The surface our binder covers is centred on a helix where phenylalanine and leucine lie among glutamates, and it extends onto the acidic loop that follows and a stretch near the N-terminus. It belongs to the target, Holo, from Actinomycetes, and the binder is an antibody Fv. Every structure and binding outcome here is a computer's prediction, and none is a laboratory measurement.

Here is the target: MTQQTTAPIDVIKEWILGKHEDRTDVAADEDLIENRLVDSLSFVEFVFLIEETAGVEIDLDNLDINDVRTLDAIEKRFLAG

And here is the starting antibody: VH: QVQLQESGPGLVKPSETLSLTCTVSGFSDSIFSSNWVRQAPGKGLEWLGVILERRYTNYNTPFTSRLTISVDTSKNQFSLKLSSVTAADTAVYYCARRAVGEDEHWGQGTLVTVSS VL: EIVLTQSPDFQSVTPKEKVTITCRASQSVGRFLHWYQQKPDQSPKLLIKHVSTLESGIPSRFSGSGSGTDFTLTINSLEAEDAATYYCQQRSAWRVTFGQGTKLEIK

Predicted starting complex, target first:
């Protein structure tokens, strides 16, 4: 039982799609917050997922919301490496 | 409440593969990371790796060529395979779970001895 | 790799006394430093997360402080049940690391 390693950003995208069964895709530049793909109820889980995927802890008191607003922003800010 | 239990053989021969399973009970809807940590006798804690959301894995650098962590979501289990073991791999192996909004949980640990 | 160095390695202590354990990181970990307790023949237990936040059920005699690279775990008025090995842990850089441990024994 060996799972294939996925790209780090795909972990986040798949989690979003799993919460929105009416969706088949999320564009990389799509606003996750404005389009309510991530809301106040799911935000803490969203941040946890970014932290675990990126291997860092995020200081919510200092987080620029624009860094997590799109899949492209998340990848650029936290997953480039 | 969430509980973790390690299982697998307590004795493994050198050069073979160490295989362990962690069974998670006490279901939660939260997303979580599933970790393996080991402790050689009389020594400190060593993080081995993690699997997140059933598929993303991240391994500690010394283990990248020998370690596989995988999950069976239908059984609420995740597993460790460590290939080409030597006596240096003798340790107590712990599984541990980190989840948002919940206490961190650890299994009770299982000793694996690598000996001919 | 971020190396965590604890001090002391070992301390023999008397009940009711104040105990201080230090953890120094080889580079800044901000506030992402955690403390674990491991009693003999038991699994590790998270005591304190993010420098100073006590995990649920942890007695208030435990406290943590520090920032950046220098951190302290304090036990005010030690109890006999606090005899254990204590580890600091960081999760600031992609890899999780632990300090080497500080063993406390009761005189």
């Amino acid at each position: 039982m060996t799972q294939q390693t996925t790209a780090p950003i795909d972990v986040i995208k798949e989690w979003i799609l799993g919460k929105h069964e009416d969706r088949t895709d999320v564009a990389a530049d799509e606003d996750l917050i404005e389009n309510r793909l991530v809301d106040s109820l799911s935000f803490v889980e969203f941040v946890f997922l970014i932290e675990e995927t990126a291997g860092v802890e995020i200081d919510l008191d200092n987080l620029d919301i624009n860094d997590v607003r799109t899949l492209d922003a998340i990848e650029k800010r936290f997953l480039a490496g | 409440q969430v509980q973790l239990q390690e299982s697998g053989p307590g004795l493994v021969k050198p050069s073979e593969t160490l295989s362990l399973t962690c069974t998670v009970s006490g279901f939660s809807d939260s997303i979580f990371s599933s970790n393996w940590v080991r402790q050689a006798p009389g020594k400190g804690l060593e993080w081995l790796g993690v699997i997140l959301e059933r598929r993303y894995t991240n391994y500690n650098t010394p283990f990248t060529s020998r370690l596989t962590i995988s999950v069976d979501t239908s059984k609420n289990q995740f597993s460790l395979k460590l290939s080409s073991v030597t006596a240096a791999d003798t340790a107590v192996y712990y599984c541990a779970r980190r989840a948002v909004g919940e206490d961190e949980h650890w299994g009770q640990g299982t000793l694996v001895t690598v000996s001919s | 790799e971020i190396v965590l160095t604890q001090s002391p390695d070992f301390q023999s202590v008397t009940p009711k006394e104040k105990v201080t354990i230090t953890c120094r990181a080889s580079q800044s970990v901000g506030r992402f430093l955690h403390w674990y307790q491991q009693k003999p023949d038991q699994s590790p237990k998270l005591l304190i997360k993010h420098v100073s936040t006590l995990e649920s059920g942890i007695p208030s005699r435990f406290s943590g402080s520090g920032s950046g690279t220098d951190f302290t775990l304090t036990i005010n008025s030690l109890e006999a049940e606090d005899a254990a090995t204590y580890y600091c842990q960081q999760r600031s850089a992609w890899r999780v690391t632990f300090g080497q441990g500080t063993k406390l024994e009761i005189k």

Antibody residues carry HC or LC, for heavy or light chain, and residues without a prefix are the target's. Numbering is sequential along each chain and follows no antibody scheme.

At the start, HC Ile31, HC Leu52 and HC Val100 cover the hydrophobic patch formed by the target's Phe48 and Leu49. Beside it, Glu52 takes a hydrogen bond from HC Ser33 and forms salt bridges with HC Arg98 and LC Arg91. HC Tyr56 reaches toward the N-terminal stretch, while the light chain meets the loop from Glu57 to Asp59. Each design is built on, and compared with, the best one so far, which we call the parent sequence.

We begin with HC Ser33Arg, in CDR-H1, and computed binding goes down sharply. The serine sits against Glu52 and hydrogen-bonds to it, whereas with arginine the complex cannot be modelled reliably. A positive charge next to a glutamate sounds attractive, but Glu52 already has arginine partners, and there is probably too little room for so long a side chain.

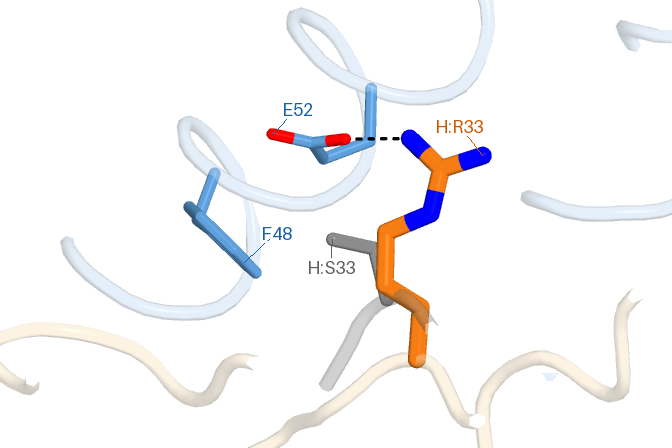
HC Ser33Arg is shown near Phe48 and Glu52, with the old side chain gray, the new one orange and the target's residues blue. Here and below, any dashes link polar atoms that lie close in one sampled model; the description keeps to bonds found in a majority of the models.

HC Val100Pro, in CDR-H3, is predicted to improve binding. Valine touches only Phe48, while proline lies along the helix against Val44, Glu45 and Phe48. Elsewhere, HC Arg98 comes onto Phe48, HC Arg55 gains a hydrogen bond to Thr6, and HC Tyr59 reaches Thr2. Proline's ring restricts the backbone, so it may hold the loop in a shape that suits the helix. This becomes the parent sequence.

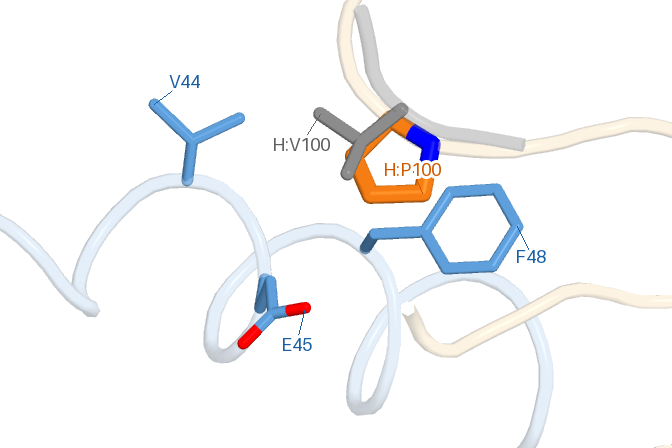
HC Val100Pro is shown with the target's Val44, Glu45 and Phe48.

With HC Ser33Phe, computed binding drops a long way. The ring contacts Phe48 and Glu52 but cannot supply the serine's hydrogen bond. The antibody also shifts, so that HC Phe32 meets the helix and HC Ile31 loses its hold on Glu45, Phe48 and Leu49. Bulk here seems to push a useful neighbour out of place.

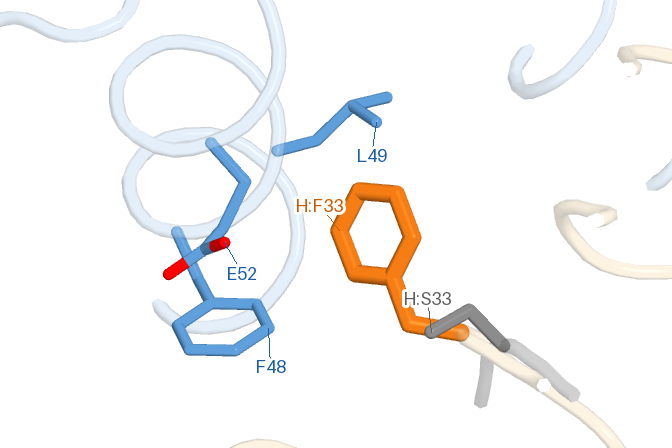
HC Ser33Phe is shown with the target's Phe48, Leu49 and Glu52, the old binder overlaid on the new pose.

Close by, HC Ile31Leu is predicted to impair binding. Leucine touches Glu45, Phe48 and Leu49 just as isoleucine does, so the local contacts do not explain it. The losses are in CDR-H2, where HC Tyr56 and HC Thr57 leave Gln4 and HC Tyr59 leaves Thr2. Perhaps moving the side chain's branch point alters how the heavy chain settles.

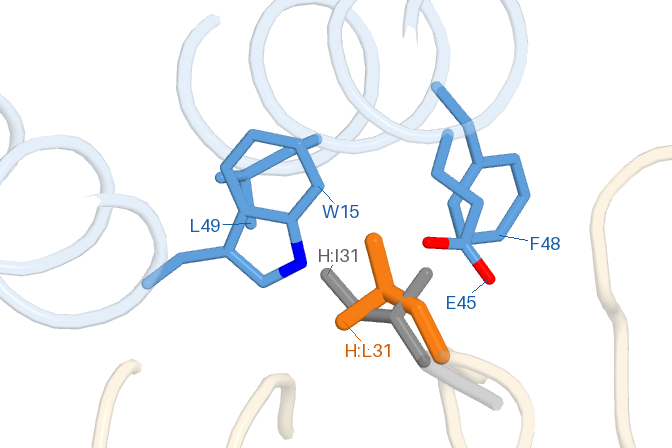
HC Ile31Leu appears beside the target's Trp15, Glu45, Phe48 and Leu49.

Now take HC Tyr56Arg/LC Ser92Phe, which sends computed binding steeply down. In the parent sequence, the tyrosine rests against Gln4, Pro8, Val11 and Thr53 and hydrogen-bonds to the Thr53 backbone, while the CDR-L3 serine only grazes Val56. No dependable arrangement emerges for the new design. Trading a well-seated aromatic ring for a flexible, charged side chain is a plausible cause, though this design cannot separate the two changes.

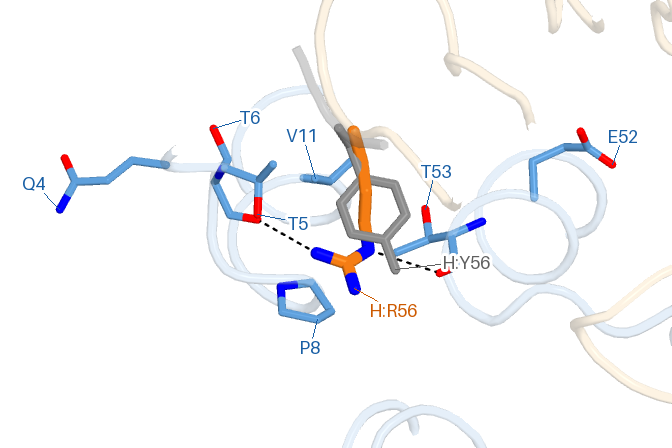
HC Tyr56Arg appears among target residues including Gln4, Pro8, Val11 and Thr53.

For LC Phe32Ser, in CDR-L1, computed binding goes up. Phenylalanine spreads across Glu57, Ile58 and Asp59, whereas serine contacts just Glu57 and hydrogen-bonds to it. LC Trp94 also gains Ala54, although LC Arg31 loses its salt bridge to Asp59 and HC Tyr59 leaves Thr2. This acidic loop may be better served by a small hydroxyl than by a large nonpolar ring. We carry the serine forward.

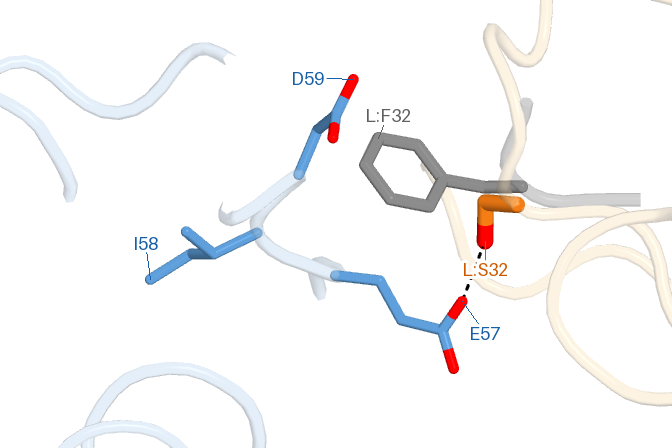
LC Phe32Ser is drawn with the target's Glu57, Ile58 and Asp59.

HC Arg98Tyr/HC Pro100Tyr is predicted to impair binding severely. The arginine lies on Phe48 and forms salt bridges with Glu52 and Glu57, and the proline fits against Val44, Glu45 and Phe48. With both tyrosines, the antibody has no trustworthy placement. Lost charge pairing, added bulk or both could be responsible.

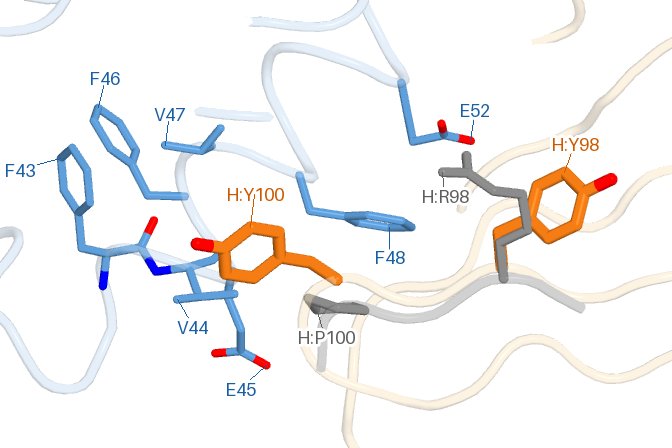
HC Arg98Tyr/HC Pro100Tyr is overlaid on the parent sequence's pose, near the target's Val44, Glu45, Phe48 and Glu52.

The single change HC Pro100Ile lowers computed binding by a wide margin. Isoleucine still reaches Val44, Glu45 and Phe48, but its surroundings loosen: the HC Ile31 backbone loses a hydrogen bond to Glu45, HC Glu53 leaves Val11, and HC Arg98 leaves Phe48. Since proline outperforms both valine and isoleucine, its shape probably matters more than hydrophobicity alone.

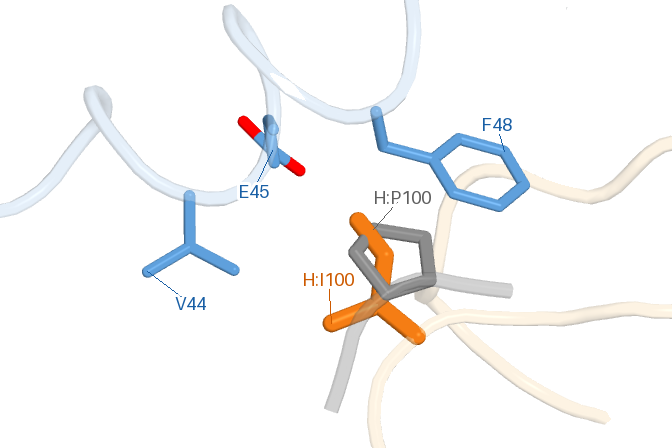
HC Pro100Ile is drawn against the target's Val44, Glu45 and Phe48.

When we make HC Ile31Tyr/HC Pro100Phe, computed binding falls heavily. The tyrosine keeps only Leu49, giving up the isoleucine's contacts with Glu45 and Phe48, backbone hydrogen bond included. The phenylalanine retains the proline's partners, yet HC Leu52 comes off Leu49, HC Glu53 off Val11 and HC Arg98 off Phe48. One or both rings may be propping the heavy chain away from the helix.

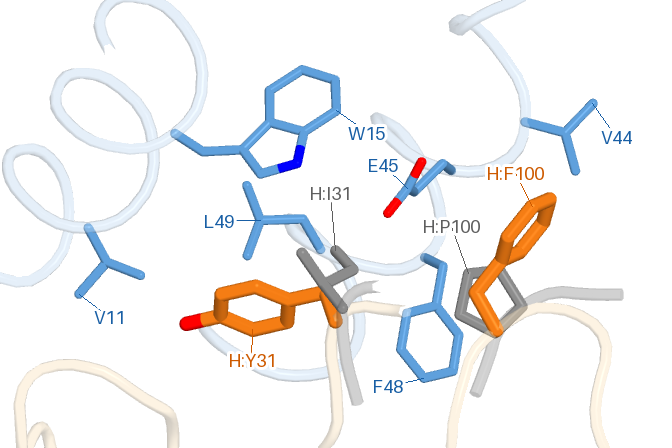
HC Ile31Tyr/HC Pro100Phe is shown with target residues including Val44, Glu45, Phe48 and Leu49.

Over in CDR-L3, LC Ser92Phe/LC Ala93Leu is predicted to improve binding greatly. The old side chains only skim the loop around Gly55 and Val56. Now LC Phe92 rests on Gly81, while LC Leu93 lies against Leu79 and makes a backbone-to-backbone hydrogen bond with Ala54.

The antibody shifts as well. HC Ser33 and HC Leu52 gain Phe48, and HC Glu53 moves from Val11 to Trp15, at the cost of the HC Ile31 hydrogen bond to Glu45 and the HC Arg55 salt bridge to Glu14. The larger hydrophobic side chains appear to recruit the target's C-terminal end, though we cannot divide the credit between them. Both join the parent sequence.

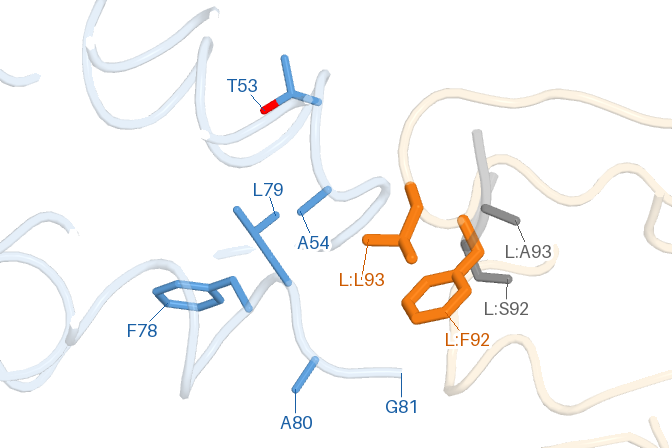
LC Ser92Phe/LC Ala93Leu is shown near the target's Ala54, Leu79 and Gly81, the old binder overlaid on the new pose.

LC His50Ile/LC Phe92Met leaves computed binding about where it is. In CDR-L2, isoleucine keeps the histidine's contact with Glu57 but loses Val56, and methionine only brushes Ala54, Gly55 and Gly81. Unless the changes offset each other, neither the histidine nor the ring on Gly81 seems essential. The parent sequence stays.

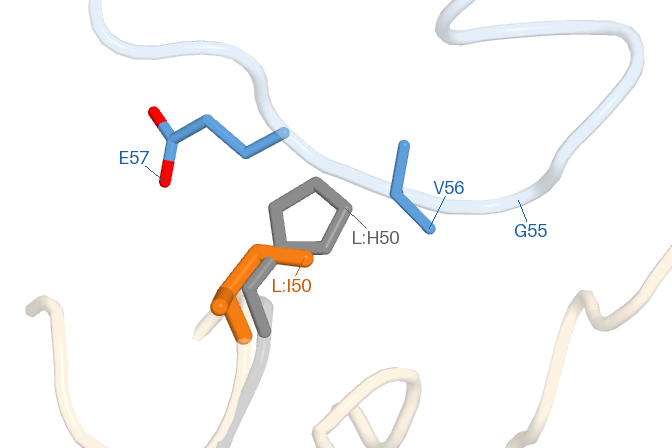
LC His50Ile appears with the target's Gly55, Val56 and Glu57.

With HC Ala99Leu, in CDR-H3, predicted binding is essentially unchanged. Alanine and leucine both make only glancing contact with Phe48, so the extra carbons apparently find nothing to cover. We keep the alanine.

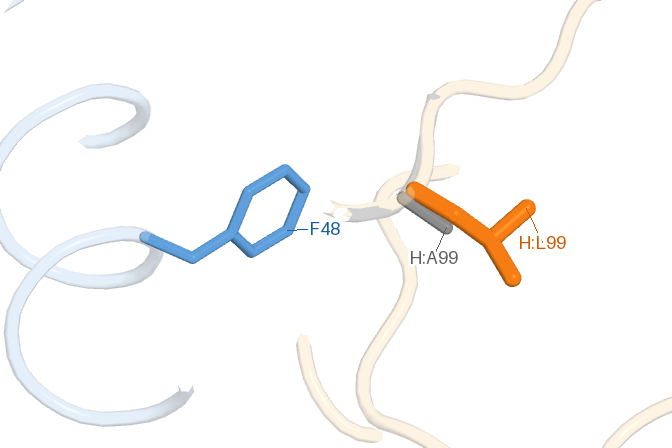
HC Ala99Leu is drawn beside the target's Phe48.

For HC Ser33Thr/HC Pro100Ala, computed binding goes down. Threonine preserves the serine's contacts with Phe48 and Glu52, including the hydrogen bond. Alanine keeps Phe48 but loses the proline's contact with Val44, and both HC Leu52 and HC Arg98 slip off Phe48. That pattern suggests the missing proline, although threonine's extra methyl group could also contribute.

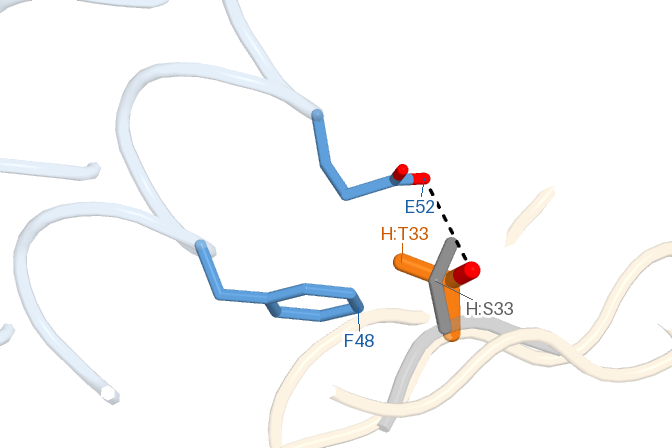
HC Ser33Thr is shown with the target's Phe48 and Glu52.

LC Trp94Arg, in CDR-L3, is predicted to impair binding drastically. Tryptophan spans Thr6, Val11 and Thr53, and its backbone hydrogen-bonds to that of Thr53. The arginine design yields no convincing complex. Arginine could in principle make the same backbone bond, so the likelier loss is the broad ring against this uncharged patch.

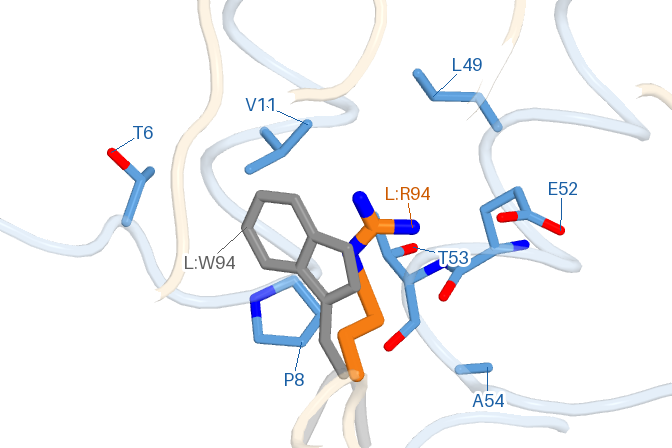
LC Trp94Arg is overlaid on the parent sequence's pose, near the target's Thr6, Val11 and Thr53.

Next door, LC Leu93Ile makes no appreciable difference to computed binding. Isoleucine keeps both the backbone bond to Ala54 and the contact with Leu79, while HC Tyr56 loses Trp15 without evident cost. This position seems to accept either branched shape, and the leucine stays.

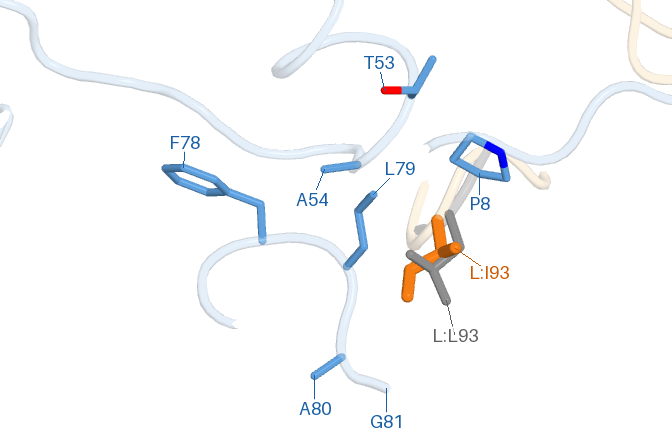
LC Leu93Ile appears among target residues including Ala54, Phe78 and Leu79.

HC Asn58Leu, in CDR-H2, brings computed binding far down. Asparagine lies against Thr5 in the target's N-terminal loop, whereas leucine loses that contact and scarcely reaches Thr6. A polar amide may suit this polar stretch better, but so small a contact difference does not account for the size of the drop.

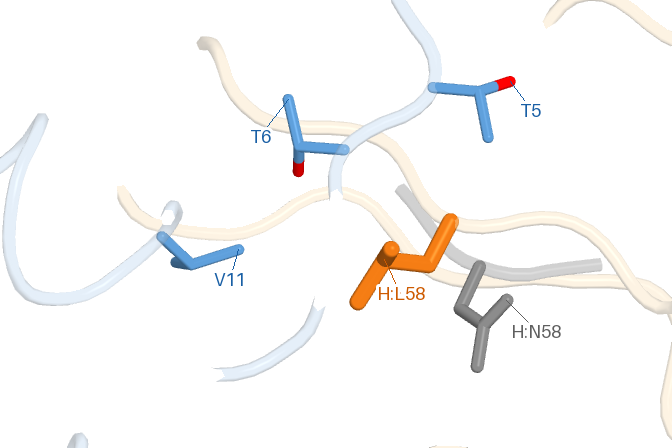
HC Asn58Leu is drawn with the target's Thr5, Thr6 and Val11.

Back in CDR-H1, HC Ser33Glu is predicted to impair binding strongly. Serine touches Phe48 and hydrogen-bonds to Glu52, while the glutamate design cannot be placed with any certainty. A longer, negatively charged side chain would be expected both to crowd the site and to repel Glu52.

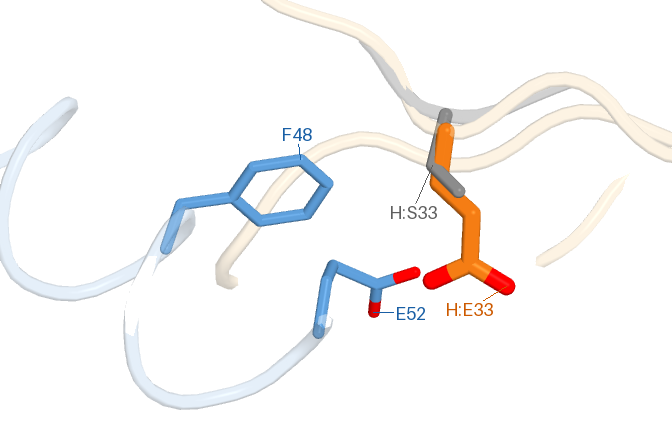
HC Ser33Glu is overlaid on the parent sequence's pose, beside the target's Phe48 and Glu52.

The best design overall therefore carries HC Val100Pro/LC Phe32Ser/LC Ser92Phe/LC Ala93Leu. Its computed binding is far above that of the starting antibody, and its interface is modelled with confidence.

Here is its sequence: VH: QVQLQESGPGLVKPSETLSLTCTVSGFSDSIFSSNWVRQAPGKGLEWLGVILERRYTNYNTPFTSRLTISVDTSKNQFSLKLSSVTAADTAVYYCARRAPGEDEHWGQGTLVTVSS VL: EIVLTQSPDFQSVTPKEKVTITCRASQSVGRSLHWYQQKPDQSPKLLIKHVSTLESGIPSRFSGSGSGTDFTLTINSLEAEDAATYYCQQRFLWRVTFGQGTKLEIK

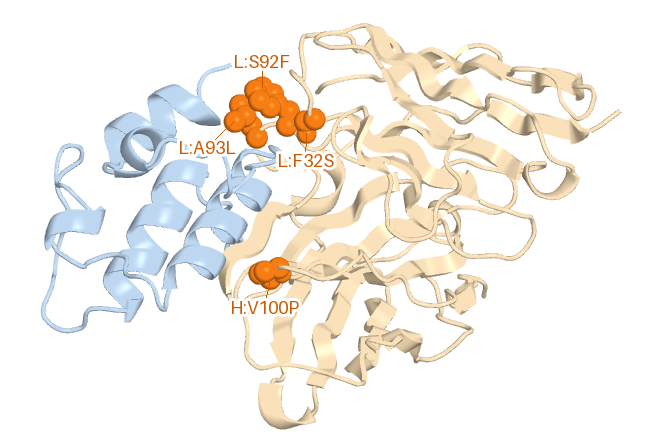
The whole final complex is shown with the target pale blue, the binder pale orange and the side chains that differ from the start as orange spheres.

So what does this target want? Along the helix bearing Val44, Phe48 and Leu49, the predictions favor compact nonpolar side chains of a particular shape: HC Ile31 and HC Pro100, with HC Leu52 alongside. At Glu52 they favor the small hydroxyl of HC Ser33, with HC Arg98 supplying a salt bridge. Around Val11, the favored design places the aromatic rings of LC Trp94 and HC Tyr56, and it keeps the polar HC Asn58 at Thr5. The case for HC Arg98 and HC Tyr56 is less direct, since each is only replaced alongside another change.

At the target's acidic loop, the predictions prefer the small, polar LC Ser32, which ends up hydrogen-bonded to the Gly55 backbone. Toward Leu79 and Gly81 they prefer larger hydrophobic residues at LC positions 92 and 93, with some latitude in which ones.

They advise against bulk or charge at HC position 33, against arginine in place of the aromatic rings, against leucine at HC position 58, and against crowding the helix with new rings. And on that helix, even a change as mild as HC Ile31Leu carries a predicted cost.